A nanobody against cobalt-precorrin 5A hydrolase

The binder covers a patch of loops, helices and strands that takes in the N-terminal segment of its target, cobalt-precorrin 5A hydrolase from Azospirillaceae. All structures and binding outcomes here are computer predictions, with nothing measured.

Target sequence: MVGRPLIAGIGCRRGTSLAALSSALNDALANADRTRVDLTALASWTGKGDEPGLLALAEGWGLPLHLLDSDALTAQPVSQPSAAVTTLTGLPSVAEAAARATAGPNARPLLPRHVVGGVVVALVEGT

Starting nanobody: EVQLVESGGGLVQTGDSLRLSCAASGSSLPFDHMAWFRQAPGKQRELVARVSLSGSTLYADFAKVRFTISRDTAKQTVYLQMSSLRPEDTAVYYCAVQLSIYRYWGQGTQVTVSS

Modelled complex:
């Protein structure tokens, strides 16, 4: 049986700890009435590809990490752009855009923007 | 369609060993990851171990010493060797395989460890 893929898009500052990332992701999942097992992938911007916390999150949770470049992110229709993210990356919302780019067209946003401890999480369901 | 068939579960005594197998069919592409999860009554399903196509492994803390995951990519089969079993290992064990963002689940096989 295949369930619909659930993608967590992550936006964070450089140097964000595994603990902060884990806390934000757990809180976002709870807010969307989902569990860790429901997640099938993590997504973020290629500029975060060397972040130790994010890499450790992916490894510890057993999830592939999909890194999207700026072109893929700017192509996404996002619900709630962020000025702070735009300033850092030139992009309106890394978390939601990365999750949507990974989930594919017709993706359903379960939680377009959730912020805990400076970490932005978006939860998007694919088809 | 991807289909998974688990086998090897059963009732065993504390300290026994068991080997679980899961054969996957329905994909011409090798799976990015193959994994075992478990779920005890009243608990959330949790990862036991995962093995990537390159052979990299990840184990839950409770599994690191006592369990070994392996895969045979040619047969599209994943194994879990469980040693020194304890009553708290009693659970339904689920095989899972991943291709890109899609995860496929087996029906589960019961492992019961009596004291």
């Amino acid at each position: 049986m295949v369930g619909r893929p659930l993608i967590a898009g992550i936006g964070c500052r450089r140097g964000t700890s595994l603990a902060a990332l884990s806390s934000a992701l757990n809180d976002a999942l709870a807010n969307a009435d989902r569990t860790r097992v429901d997640l099938t992938a993590l997504a973020s911007w290629t500029g975060k590809g060397d972040e130790p916390g994010l890499l450790a999150l992916a490894e510890g949770w057993g999830l592939p990490l999909h890194l999207l470049d700026s072109d893929a992110l700017t192509a996404q229709p996002v619900s709630q752009p962020s000025a702070a993210v735009t300033t850092l990356t030139g992009l309106p919302s890394v978390a939601e855009a990365a999750a949507r780019a990974t989930a594919g067209p017709n993706a359903r946003p379960l939680l377009p923007r959730h912020v805990v401890g400076g970490v932005v999480v978006a939860l998007v369901e694919g088809t | 369609e991807v289909q998974l068939v688990e086998s090897g579960g059963g009732l065993v005594q504390t300290g026994d060993s068991l080997r679980l197998s899961c054969a996957a069919s329905g994909s011409s592409l090798p799976f990015d990851h193959m994994a075992w999860f478990r779920q005890a009554p009243g608990k959330q399903r949790e990862l036991v171990a995962r093995v990537s196509l390159s052979g990299s492994t990840l184990y839950a803390d409770f599994a690191k010493v006592r369990f070994t995951i392996s895969r045979d990519t040619a047969k599209q089969t994943v194994y879990l060797q469980m040693s020194s079993l304890r009553p708290e290992d009693t659970a339904v064990y689920y095989c899972a395989v991943q291709l890109s963002i899609y995860r496929y689940w087996g029906q589960g096989t019961q492992v019961t460890v009596s004291s």

Numbering is sequential along each chain, and all mutations are in the binder.

Does glutamine in place of His33, a CDR1 residue with no steady target contact, compromise binding relative to the starting design? No, it is a predicted improvement, and it is kept. Gln33 only grazes target Gly62 and Pro64, too little to explain the gain.

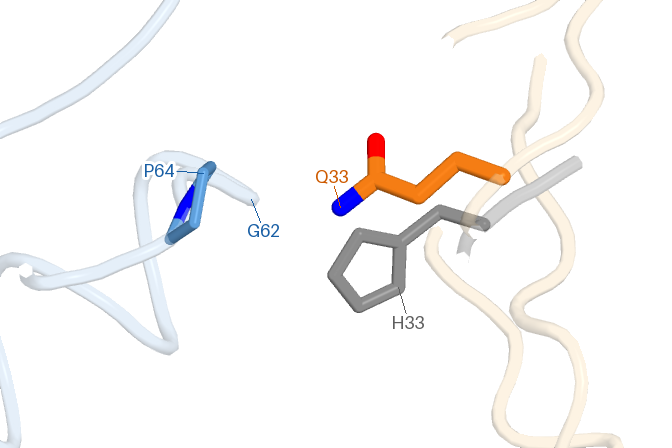
Glutamine (orange) in place of His33 (gray), with target Gly62 and Pro64 (blue). Throughout, dashed lines are the polar contacts of just the one model drawn; the text goes by what most predictions agree on, which may be fewer bonds.

In CDR3, Gln98 hydrogen-bonds to the backbone of target Thr40, while Arg103 rests against Thr40 and bonds to the target backbone at Gly3, Val37 and Leu39. Do tryptophan in place of Gln98 and threonine in place of Arg103 give the target a stronger partner? No, a far weaker one is predicted, and both are dropped. No reliable pose emerges; added bulk or lost hydrogen bonds could be responsible.

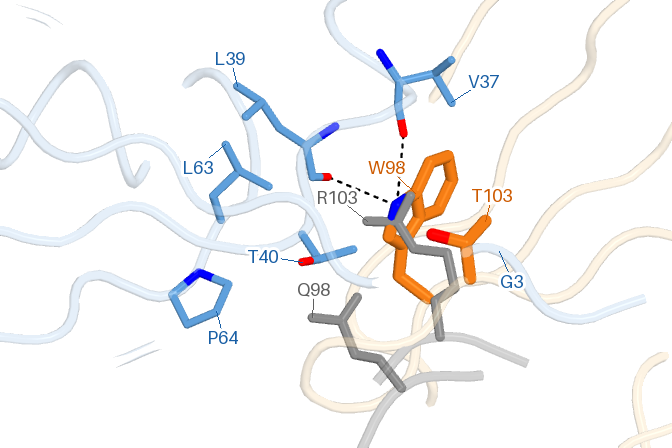
Trp98 and Thr103 mutations, with target Gly3, Val37, Leu39, Thr40 and Pro64.

What does isoleucine in place of Arg103 alone, at that same stretch of target backbone, do to binding? It greatly impairs predicted binding, so arginine stays. The binder cannot be placed with confidence, probably because a short hydrocarbon cannot donate hydrogen bonds to backbone carbonyls.

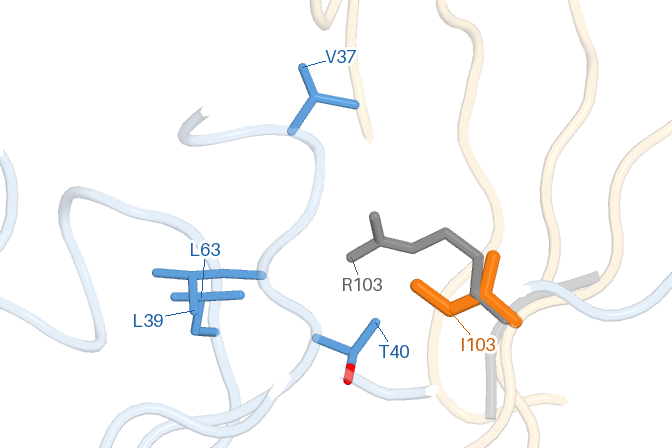
Ile103 laid onto the earlier pose, with target Val37, Leu39 and Thr40.

Is isoleucine in place of Gln98, which bonds to target Thr40, a downgrade from the best design so far? No, it is a predicted upgrade and is carried forward. Ile98 packs against target Thr40 and Pro64, suggesting that this spot suits a nonpolar side chain. Binder Asp32 now meets Pro64, Ser54 bonds to target Glu59, and Arg50 nears the like-charged target Arg36, while Trp105 leaves target Val37.

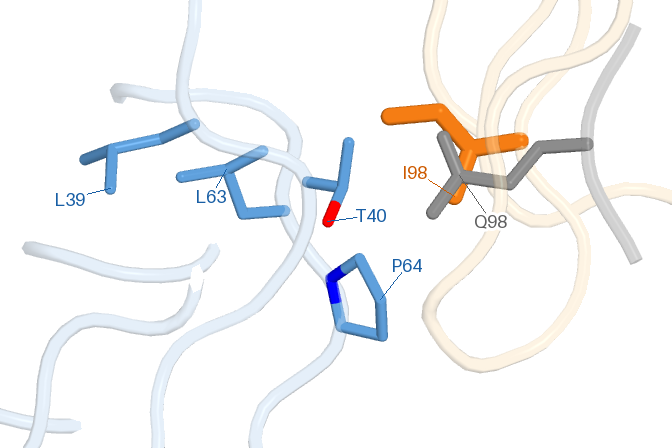
Isoleucine in place of Gln98, with target Thr40 and Pro64.

How would histidine in place of Arg103, still bonded to target Gly3, Val37 and Leu39, change engagement? It sharply weakens modelled engagement and is dropped. There is no dependable pose. Histidine can donate hydrogen bonds, but it is shorter and mostly uncharged, so reach and charge probably matter.

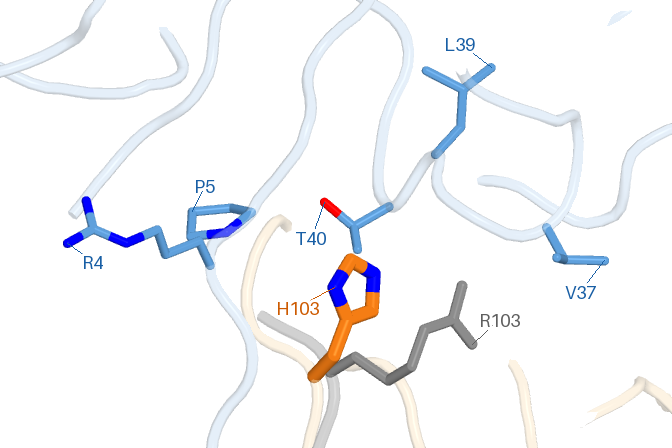
His103 laid onto the earlier pose, with target Val37, Leu39 and Thr40.

Does aspartate in place of Ser54, the CDR2 residue bonded to target Glu59, compromise binding? Yes, severely in the prediction, so serine stays. No trustworthy pose is found, plausibly because aspartate replaces a hydrogen-bond donor with a negative charge that repels the glutamate.

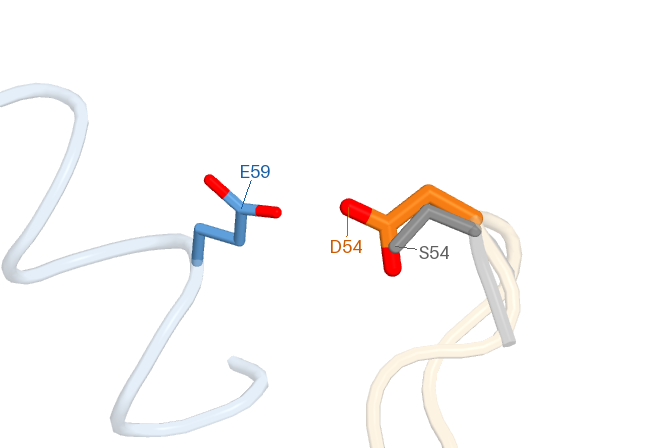
Aspartate in place of Ser54, with target Glu59.

Arg50 in CDR2 bonds to the target backbone at Gly60 and Trp61, near Arg36; in CDR3, Arg103 holds its backbone partners and Tyr104 touches target Val2. Do glutamine in place of Arg50, isoleucine in place of Arg103 and tryptophan in place of Tyr104 make a stronger partner? No, a much weaker one is expected, and none is kept. The pose is uncertain. Ile103 was already damaging alone, so the other two cannot be judged.

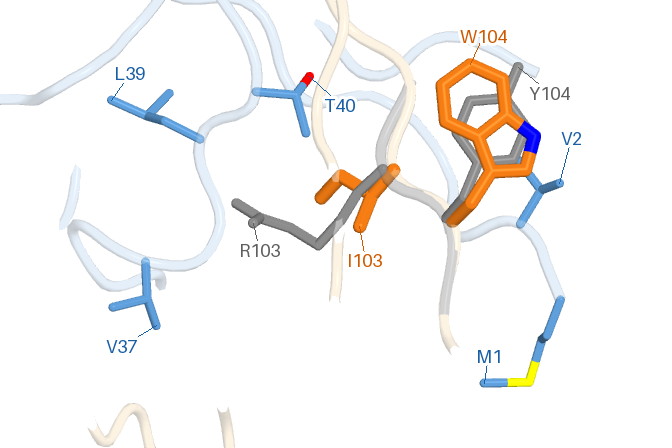
Ile103 and Trp104 laid onto the earlier pose, with target Val2, Val37, Leu39 and Thr40.

What does valine in place of Leu58, a CDR2 residue brushing target Arg36, do to binding? It impairs predicted binding, so leucine stays. Val58 just reaches target Gly60, and binder Trp105 loses contact with target Met1. These small shifts do not clearly explain the loss.

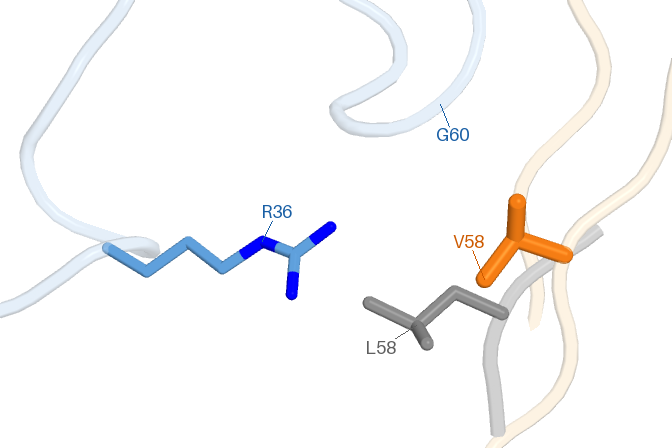
Valine in place of Leu58, with target Arg36 and Gly60.

In CDR1, Leu29 has no steady contact and Gln33 now bonds to the backbone of target Gly62; Ile98 lies against target Thr40 and Pro64. Is a design with glycine in place of Leu29, tyrosine in place of Gln33 and threonine in place of Ile98 a downgrade? Yes, a large predicted one, and it is set aside. Tyr33 covers target Gly62, Leu63 and Pro64, but Thr98 touches only Pro64, and hydrogen bonds to target Gly3, Glu59 and His66 disappear. Poorer packing at 98 or a looser CDR1 may contribute.

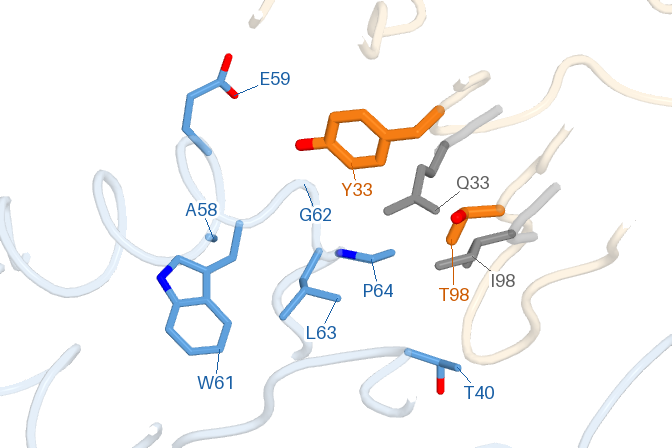
Tyr33 and Thr98 mutations, with target Thr40, Gly62, Leu63 and Pro64.

How would tyrosine in place of Gln33 alone, beside target Gly62, change engagement? Computed engagement is about unchanged, and glutamine stays. The ring's packing along target Gly62 to Pro64 may offset the lost hydrogen bond. This points to Gly29, Thr98 or the combination as the previous design's problem.

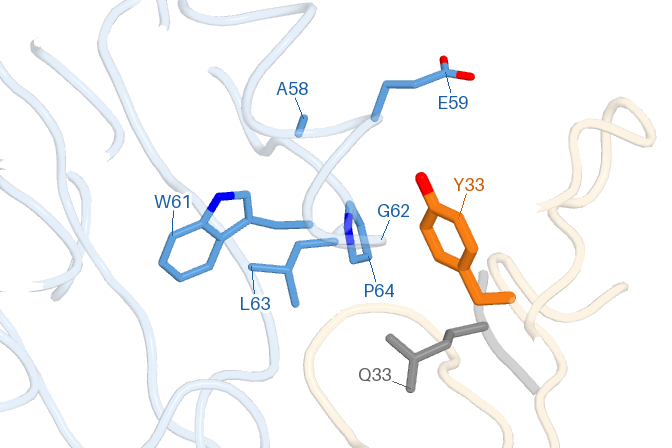
Tyrosine in place of Gln33, with target Gly62, Leu63 and Pro64.

Does asparagine in place of Ser56, a CDR2 residue skimming target Glu59, compromise binding? No, it is predicted to roughly match the best design so far, which stands. Asn56 bonds to and lies against Glu59, but such a bond may gain little over bonding to water.

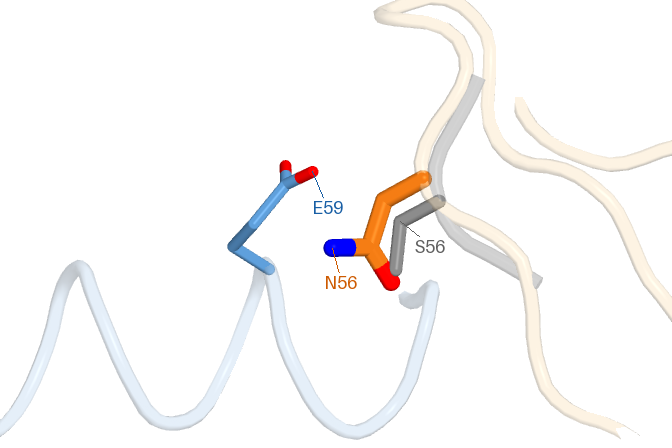
Asparagine in place of Ser56, with target Glu59.

Leu29 still lacks a steady contact, and Ser54 bonds to target Glu59. Do serine in place of Leu29 and glycine in place of Ser54 give the target a stronger partner? Yes, a stronger one is predicted, and both are kept. Ser29 makes no lasting contact and Gly54 only brushes Glu59, so contacts do not explain the gain. Glycine may ease the CDR2 turn, but neither mutation is tested alone.

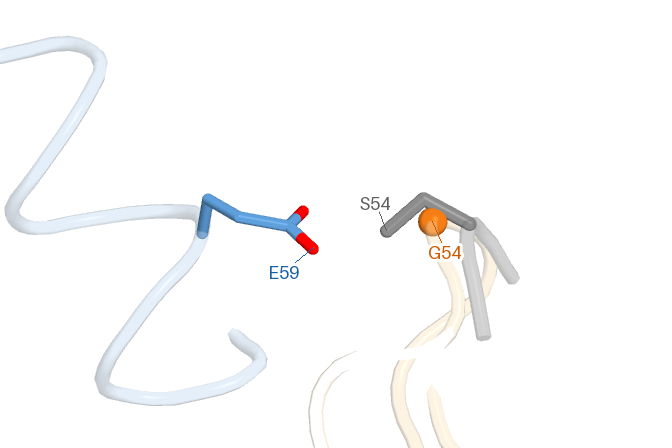
Glycine in place of Ser54, with target Glu59.

In CDR3, Ile101 nestles among target Pro5, Ile7, His66 and Ala103, its backbone bonded to Thr40, while Tyr102 touches target Val2 and Pro5. What do leucine in place of Ile101 and glycine in place of Tyr102 do to binding? They greatly impair predicted binding and are dropped. No convincing pose remains. Leucine may fit the pocket poorly, or glycine may sacrifice packing and loop rigidity.

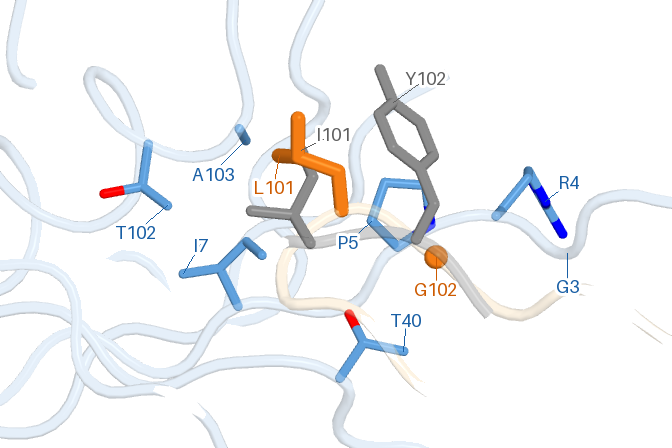
Leu101 and Gly102 laid onto the earlier pose, with target Pro5, Ile7, Thr40 and Ala103.

Gln33 bonds to target Gly62, Gly54 grazes target Glu59, and Ile98 contacts target Thr40 and Pro64. Do tyrosine in place of Gln33, serine in place of Gly54 and methionine in place of Ile98 amount to a downgrade? Yes, a steep one is predicted, and none is kept. The pose is unresolved. Since Tyr33 and Ser54 were tolerated earlier, the longer, flexible methionine is the main suspect, though it is never tested alone.

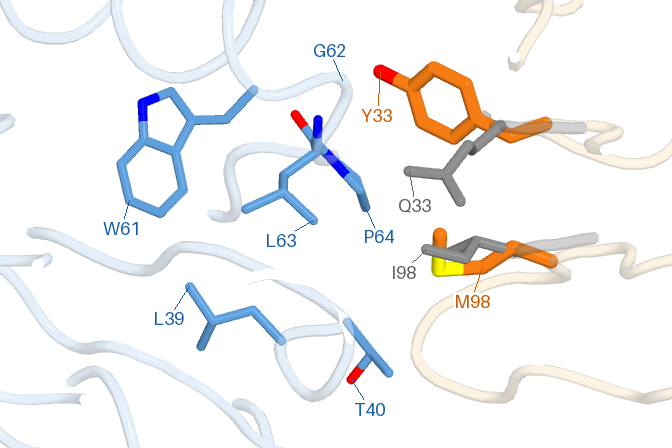
Met98 and Tyr33 mutations, with target Thr40, Gly62 and Pro64.

Asp32 in CDR1 touches target Pro64, Tyr102 touches target Val2 and Pro5, and Tyr104 also meets Val2. How would serine in place of Asp32, histidine in place of Tyr102 and arginine in place of Tyr104 change engagement? They strengthen predicted engagement and are kept. Ser32 lies against target Leu63 and Pro64, His102 retains Pro5 and bonds to the backbone of target Thr127, and Arg104 has no stable contact. Binder Ser52 takes over from Ser56 at target Glu59, and Arg103 loses its bond to target Gly3. The loops may sit better, but no single mutation can be credited.

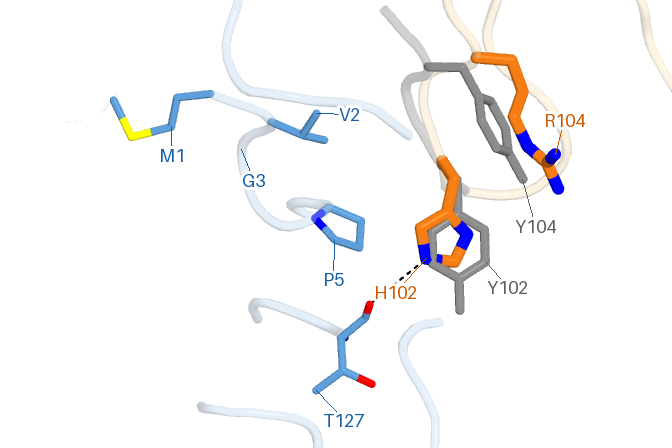
His102 and Arg104 mutations, with target Val2, Pro5 and Thr127.

This design is the best overall and is predicted to bind far better than the start, with a confidently modelled interface. It carries Ser29, Ser32, Gln33, Gly54, Ile98, His102 and Arg104.

Final sequence: EVQLVESGGGLVQTGDSLRLSCAASGSSSPFSQMAWFRQAPGKQRELVARVSLGGSTLYADFAKVRFTISRDTAKQTVYLQMSSLRPEDTAVYYCAVILSIHRRWGQGTQVTVSS

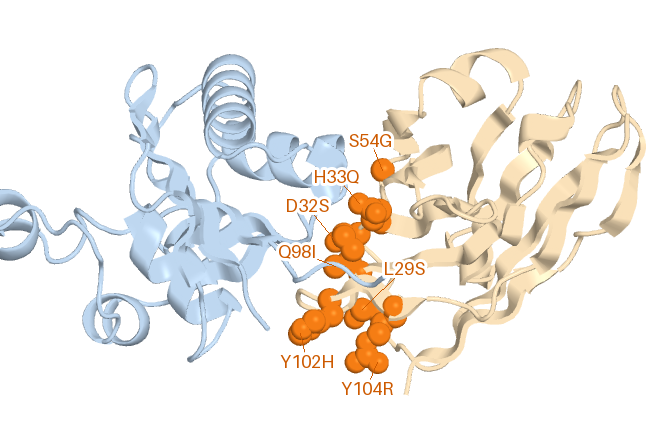
The final complex, with the target pale blue, the binder pale orange and the mutated side chains as orange spheres.

The predictions favor an interface carried by CDR3: arginine at 103 to reach the target backbone at Val37 and Leu39, isoleucine at 98 against target Thr40 and Pro64, and Ile101 in the largely nonpolar pocket around target Pro5 and Ile7, with a ring beside it at 102. At binder position 33, glutamine and tyrosine serve about equally along target Gly62. Near target Glu59, they favor small, uncharged CDR2 residues. They disfavor aspartate at 54, valine at 58 and every tested replacement of Arg103, and, less certainly, exchanging Ile98 or altering Ile101 while removing its neighboring ring.